User: The target is tail completion protein gp17 from Sphingomonas: MSAGNWLVASVMAHLDENPALAPLRLFDFVPSRFSYPWAHVEDASLSAIDGAGVRGRVGTLAIQCRDAGERPTRLRTLVARLEEQMEALDPDLGEGWRLGGCALAGSRIVRGKDEWVARSVWAVRVFRVN

The starting nanobody, numbered sequentially along its chain: QVQLVETGGGLVQAGGSLRLSCATSGFIFSRYIAGWYRQAPGKERELVASIARKGSTYYADSVKGRFTISRDNAKNTISLEMNSLKPDDTAVYYCNINNRTSPDGQNWGQGTQVTVSS

Modelled complex:
Amino acid sequence: MSAGNWLVASVMAHLDENPALAPLRLFDFVPSRFSYPWAHVEDASLSAIDGAGVRGRVGTLAIQCRDAGERPTRLRTLVARLEEQMEALDPDLGEGWRLGGCALAGSRIVRGKDEWVARSVWAVRVFRVN
Amino acid sequence: QVQLVETGGGLVQAGGSLRLSCATSGFIFSRYIAGWYRQAPGKERELVASIARKGSTYYADSVKGRFTISRDNAKNTISLEMNSLKPDDTAVYYCNINNRTSPDGQNWGQGTQVTVSS
């Protein structure tokens, strides 16, 4: 698996463990069948920054959350919980890849057609020592 | 076939206690996060308590310290002990199970009425 694949898998497992997110459905793809509320952990967008004895990757990870309803009240609560939990992501990602940084770079909620869409964007750095 | 059946609701005076139970069948129970939700007349359904696969719990602020969620993997049951009940706890209570990474992984019970008189 790539560094990005390990990162997405770690985020999925980390969010899935949190009982405060119990209503939230979690996918690493866009589902054809779902119930609200649901989230999509997008594929990471990473670039190489290798150095002496170290493989590095830097870029972004985005998580979209979607909900129905007249107001985004439940969605706001779930997004706040999700963003707080991301601060505690285990740096050991797999196959020697480690999280070097994970910081919220942007967060917004917008009204789409018949739904509310939140998008949280994370600046990420990962590395593996050879 | 997945089935969830709630029991233990009823009428109780303020300050009293009830124990709700949810019997589940038709799935591998240990793969699911479980929860209790409630809906009062004219209000949206809200999460009351949940319990993760590994046993960590969440409680809404309105019930923290008064309610206890538990799961019994040997009996495939989810329970909610409700103590120090208040009239504001009056609602239909629903059991939920959610394998939330599966497209068809969420299921609800039919609900049980809890009524707390002053």
């Amino acid at each position: 698996m790539s560094a990005g694949n390990w990162l997405v898998a770690s985020v999925m497992a980390h969010l899935d463990e949190n009982p405060a997110l119990a209503p939230l459905r979690l996918f690493d793809f866009v589902p054809s069948r779902f119930s609200y509320p649901w989230a999509h952990v997008e594929d990471a967008s990473l670039s190489a920054i290798d150095g002496a004895g170290v493989r590095g990757r830097v870029g972004t990870l985005a998580i979209q959350c979607r909900d129905a309803g007249e107001r985004p009240t439940r969605l706001r609560t779930l997004v706040a919980r999700l963003e707080e939990q991301m601060e505690a992501l285990d740096p050991d990602l797999g196959e020697g890849w480690r999280l070097g940084g994970c910081a919220l770079a942007g967060s917004r909620i917008v009204r789409g057609k018949d739904e509310w869409v939140a998008r949280s964007v994370w600046a990420v750095r990962v590395f593996r020592v050879n | 076939q997945v089935q969830l059946v709630e029991t233990g609701g009823g009428l109780v005076q303020a300050g009293g206690s009830l124990r709700l139970s949810c019997a589940t069948s038709g799935f591998i129970f240990s793969r699911y996060i479980a929860g209790w939700y409630r809906q009062a007349p004219g209000k949206e359904r809200e999460l009351v308590a949940s319990i993760a696969r590994k046993g960590s719990t969440y409680y809404a602020d309105s019930v923290k310290g008064r309610f206890t969620i538990s799961r019994d993997n040997a009996k495939n049951t989810i329970s909610l002990e409700m103590n120090s009940l208040k009239p504001d706890d009056t609602a239909v209570y629903y059991c939920n199970i959610n394998n939330r990474t599966s497209p068809d992984g969420q299921n609800w019970g039919q609900g049980t009425q809890v009524t707390v008189s002053s």

Expert: All structures and binding effects here are computed estimates that no experiment has checked.

User: What does I97D in CDR3 do?

Expert: Predicted affinity is higher, and this candidate becomes the baseline. Ile97 has no lasting target contact, whereas Asp97 hydrogen-bonds through its backbone to the target's Arg25. Other contacts shift too: the binder's Tyr37 gains a hydrogen bond to the backbone of target Ala22, and its Arg53 loses a salt bridge to target Asp16. The benefit may therefore come from a resettled interface.

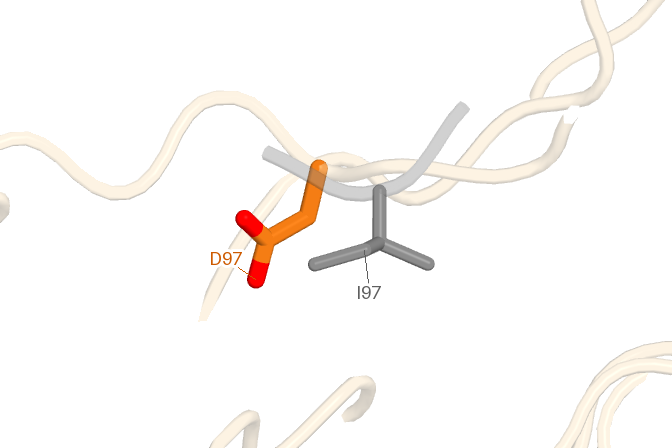
I97D, with old side chains gray, new ones orange and target residues blue, though none is near enough to appear here. The close-ups each come from a single predicted structure, whose polar contacts are dashed; only those that persist from model to model count as bonds in the text.

User: And R100V, in the same loop?

Expert: The modelled interaction gets much weaker. Arg100 forms a salt bridge with the target's Asp16 and rests against its Met12 and Leu26. Short, uncharged valine keeps none of this and meets only target Phe27.

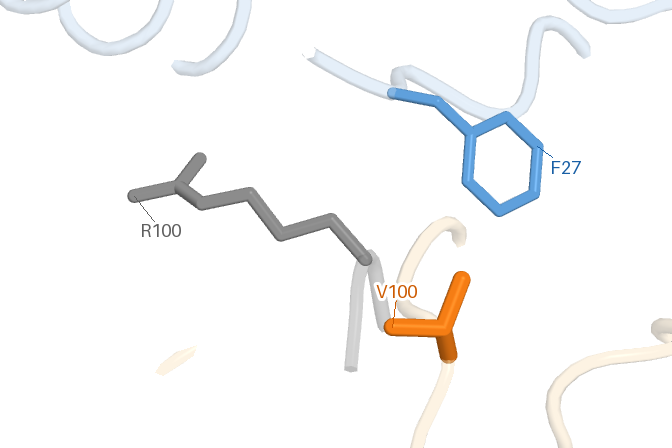
R100V with target Phe27, the old binder overlaid on the new pose.

User: What about A52G in CDR2?

Expert: It is predicted to diminish binding sharply. Ala52 sits against the target's Glu17 and Pro19, while glycine only grazes Pro19, and the binder's Ser50 also loses its packing on that proline. The methyl group probably helps seat CDR2, and glycine may loosen the loop as well.

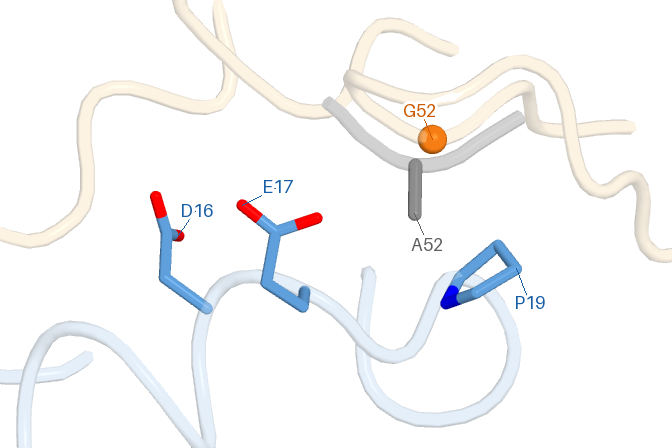
A52G with target Asp16, Glu17 and Pro19.

User: How does N98D in CDR3 fare?

Expert: It is a far poorer predicted binder. Asn98 hydrogen-bonds to the target's Asp16, but with aspartate the complex cannot be modelled reliably. Plausibly, swapping a hydrogen-bond donor for a negative charge beside another aspartate causes repulsion.

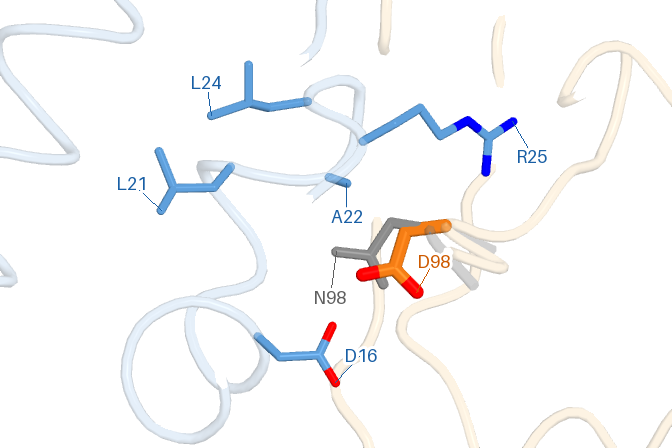
N98D with target Asp16, Leu21, Ala22, Leu24 and Arg25.

User: What happens with R53Y in CDR2?

Expert: Predicted affinity is lower. In the baseline, Arg53 forms a salt bridge with the target's Glu17. Tyrosine finds no stable partner, and neighbouring Ala52 loses its contact with target Pro19. This acidic patch seems to suit a positive charge better than a ring.

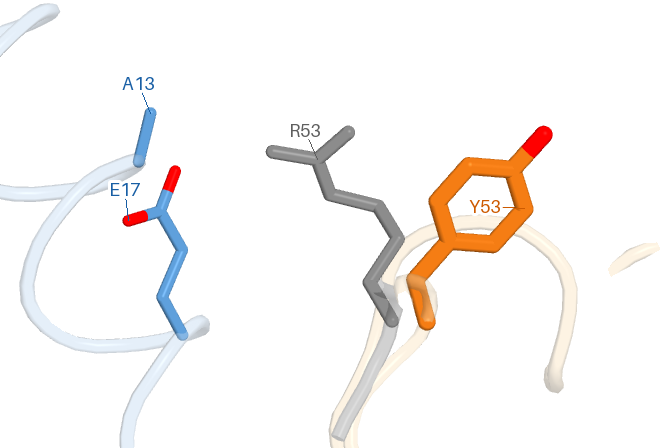
R53Y with target Ala13 and Glu17.

User: And T101D in CDR3?

Expert: The predicted effect is positive, so Asp101 joins Asp97 in the baseline. Neither threonine nor aspartate here touches the target consistently, but the binder's Asn99 gains a backbone hydrogen bond to target Arg25. An indirect effect on loop shape is possible, though the contacts do not settle the cause.

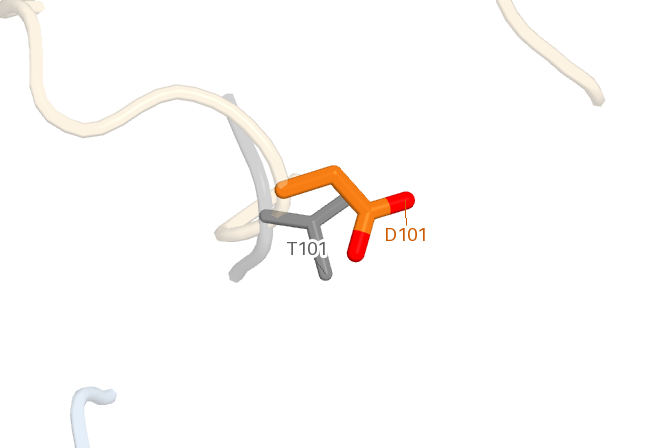
T101D, with no target residue close enough to show.

User: What about S50N in CDR2 together with S102R in CDR3?

Expert: Modelled binding gets much weaker. Ser50 lies against the target's Pro19 and hydrogen-bonds to its backbone, while Ser102 has no regular contact. The candidate yields no trustworthy pose. Asparagine may crowd Pro19, but the two substitutions cannot be judged separately.

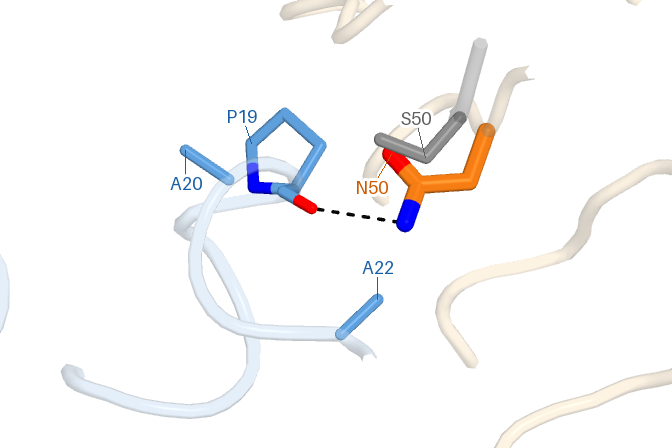
S50N with target Pro19, Ala20 and Ala22.

User: How do I51T and K54E, both in CDR2, fare together?

Expert: They are predicted to diminish binding. Position 51 only brushes the target's Pro19 with either residue. Lys54 has a salt bridge to target Glu17, which Glu54 loses without finding another partner. The charge reversal is the likelier cause, although it is not isolated.

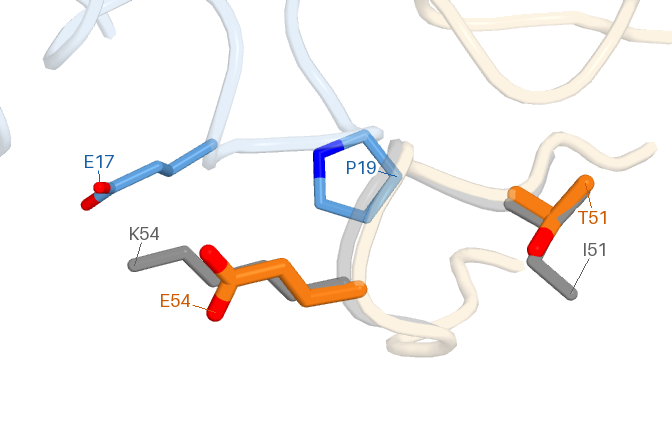
K54E and I51T with target Glu17 and Pro19.

User: What does S50L do?

Expert: Predicted affinity is far lower, and the model cannot place the binder with confidence. Leucine lacks the hydroxyl that lets Ser50 hydrogen-bond to the backbone of target Pro19, and it is bulkier. The site probably needs something both small and polar.

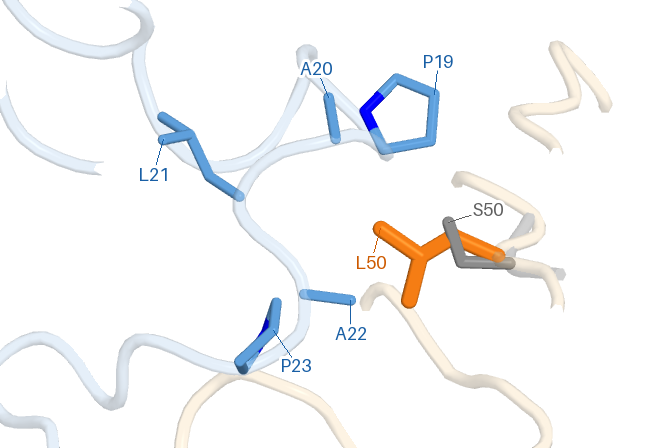
S50L with target Pro19, Ala20, Leu21, Ala22 and Pro23, the variant overlaid on the earlier design's pose.

User: And N98K?

Expert: This is a poorer predicted binder. Asn98 now hydrogen-bonds to the backbone of target Leu24. Lysine keeps that bond, adds one to the target's Leu21 backbone and forms a salt bridge with its Asp16. However, the binder's Asn99 loses its bond to target Arg25, and Arg100 leaves target Phe27. Lysine seems to suit the local charge better than aspartate, but its length may disturb the loop.

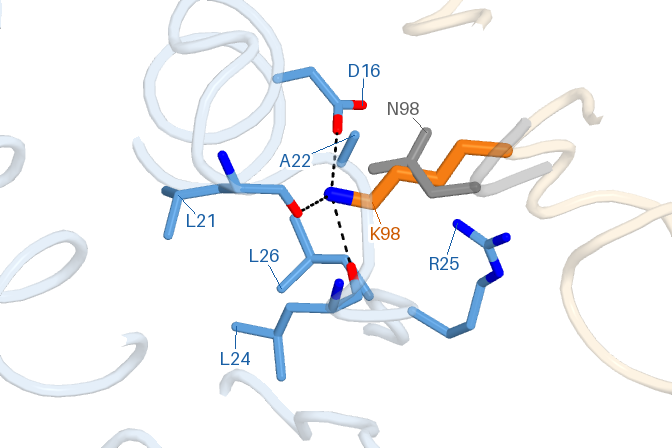
N98K with target Asp16, Leu21, Ala22, Leu24, Arg25 and Leu26.

User: What about Y58A in CDR2?

Expert: The modelled interaction gets weaker. Tyr58 covers the target's Pro19, Ala20 and Arg81, and hydrogen-bonds to that arginine. Alanine reaches only Pro19 and Ala20. The binder also loses Tyr37's contact with target Pro23 and Asn99's bond to target Arg25, so the ring may help steady the wider interface.

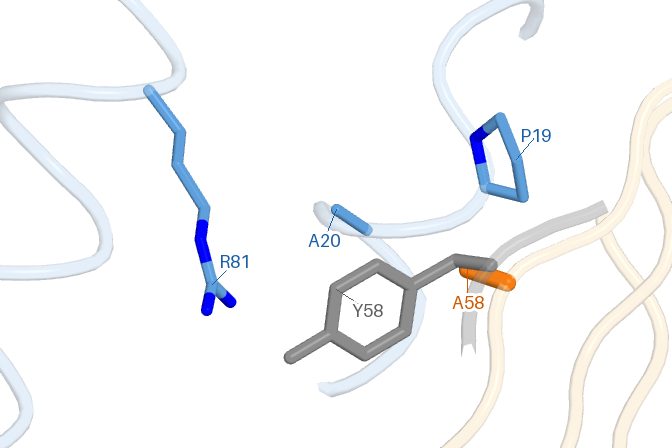
Y58A with target Pro19, Ala20 and Arg81.

User: And S50T combined with Y58W?

Expert: The predicted effect is strongly negative. No dependable pose emerges to show what becomes of the contacts Ser50 and Tyr58 make around the target's Pro19. Threonine keeps a hydroxyl and tryptophan stays aromatic, but both add bulk near that proline. Crowding is plausible, from either or both.

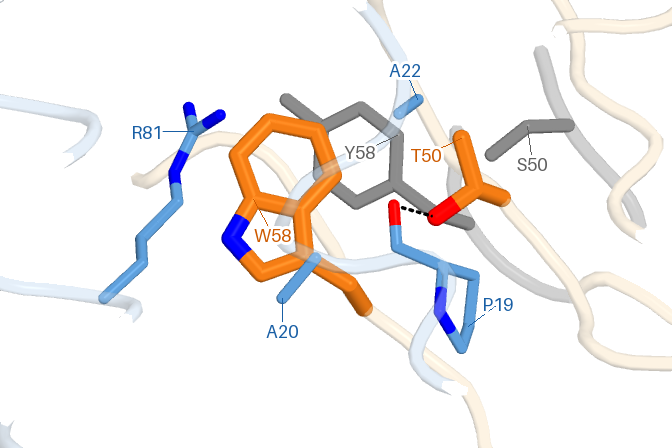
Y58W and S50T with target Pro19, Ala20, Ala22 and Arg81.

User: How does R100F fare?

Expert: It is a much poorer predicted binder. Arg100 lies along the target's Met12, Leu26 and Phe27 while pairing with its Asp16. Phenylalanine holds no lasting contact at all, suggesting that hydrophobic bulk cannot replace a flexible chain with a charged tip.

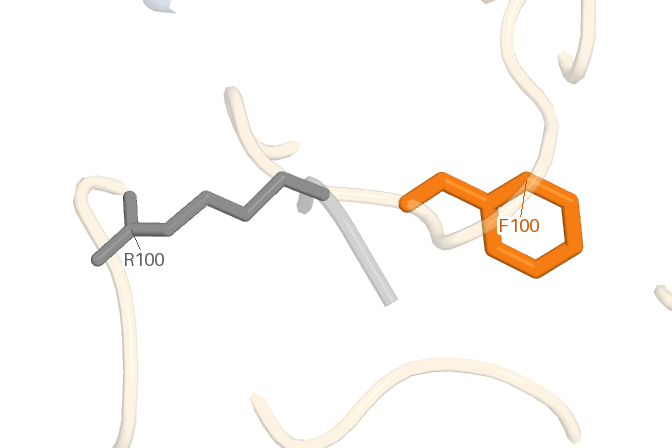
R100F, the old binder overlaid on the new pose, with no target residue near enough to draw.

User: What does T57V in CDR2 do?

Expert: Predicted affinity is essentially unchanged, and the baseline keeps threonine. Both similarly shaped residues only skim the target's Pro19, so the hydroxyl seems to matter little.

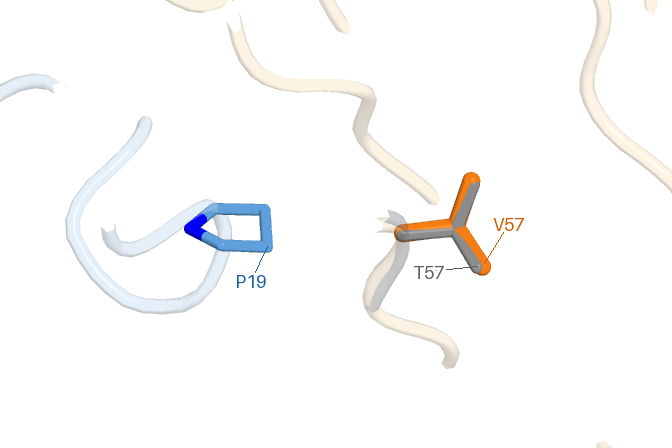
T57V with target Pro19.

User: What about Y58F with D97E?

Expert: The pair is predicted to boost binding, and both enter the baseline. Phe58 keeps a ring on the target's Pro19 and Ala20 but gives up tyrosine's contacts with Arg81. Glu97, like Asp97, hydrogen-bonds through its backbone to target Arg25, and the binder's Gln106 shifts its packing from that arginine to target Arg33. Neither substitution can take the credit alone, but the Arg81 bond appears dispensable here.

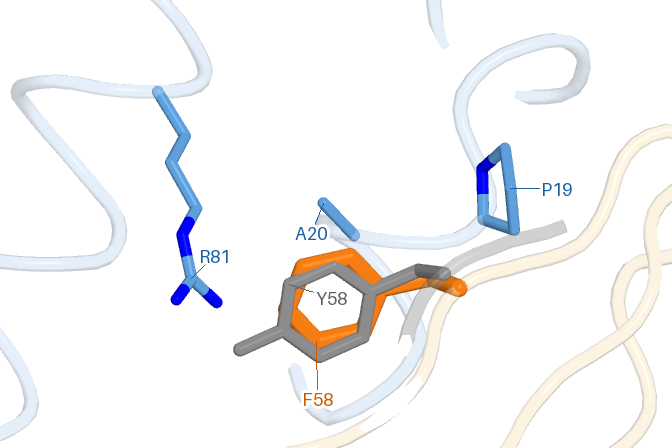
Y58F with target Pro19, Ala20 and Arg81.

User: And R100Y?

Expert: The modelled interaction gets far weaker. Tyrosine touches the target's Leu26 but loses Arg100's salt bridge to Asp16 and its contacts with Met12 and Phe27. The binder's Gln106 also slips from target Arg33 and Phe34 back to Arg25. As with valine and phenylalanine, the missing charge is a likely cause.

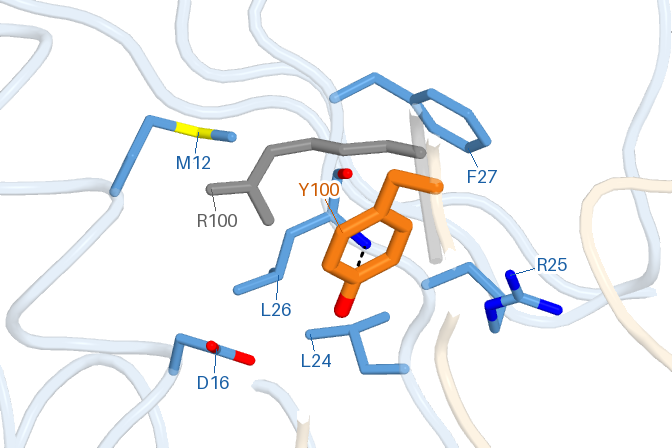
R100Y with target Met12, Asp16, Leu24, Arg25, Leu26 and Phe27.

User: What happens with F58L plus P103I in CDR3?

Expert: Predicted affinity is much lower. Leu58 still meets the target's Pro19 and Ala20, but Ile103 hardly reaches target Arg33, which Pro103 rests against. The binder's Gln106 loses target Arg33 and Phe34 too. Removing proline may relax CDR3, though losing the aromatic ring could also contribute.

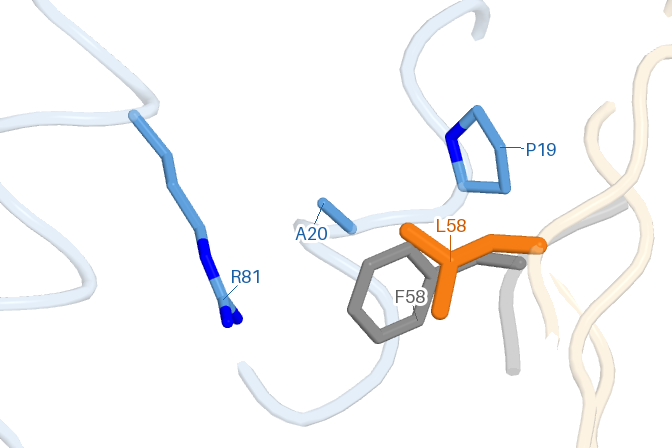
F58L with target Pro19, Ala20 and Arg81.

User: Which design is best overall?

Expert: The one carrying Y58F, I97E and T101D, a far better predicted binder than the start, with a confidently modelled interface: QVQLVETGGGLVQAGGSLRLSCATSGFIFSRYIAGWYRQAPGKERELVASIARKGSTFYADSVKGRFTISRDNAKNTISLEMNSLKPDDTAVYYCNENNRDSPDGQNWGQGTQVTVSS

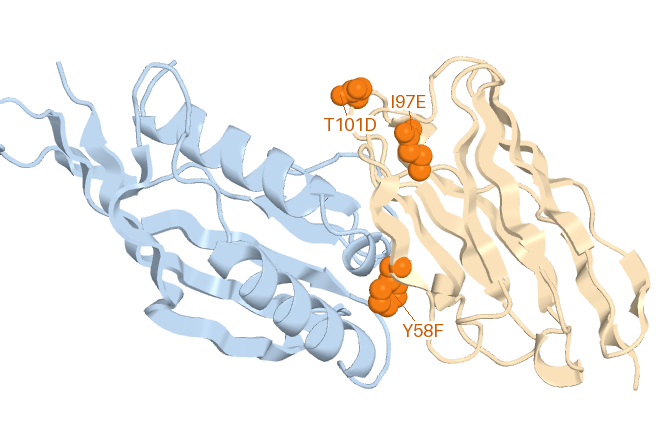
The final complex, with the target pale blue, the binder pale orange and side chains that differ from the start as orange spheres.

User: What does this target want from a binder?

Expert: The predictions favor a close fit around the target's Pro19, with small, polar Ser50, the methyl of Ala52 and an aromatic ring at binder position 58, phenylalanine in the best design. The binder's Ile33, Tyr37 and Leu47 extend this surface across target Ala22 and Pro23.

They also favor positive charge facing the target's Asp16 and Glu17. Arg100 stands out, pairing with Asp16 while lying against Met12 and Phe27, and Arg53 and Lys54 are worth keeping near Glu17. Elsewhere in CDR3, the preference is for neutral Asn98 and acidic residues at 97 and 101, which may act indirectly. That loop hydrogen-bonds to target Arg25, while its Pro103, Asp104 and Gln106 engage target Arg33.

The predictions argue against extra bulk at binder position 50, glycine at 52, alanine at 58, either charge at 98 and uncharged replacements for Arg100. New contacts alone do not ensure higher predicted affinity when they come at the cost of existing ones.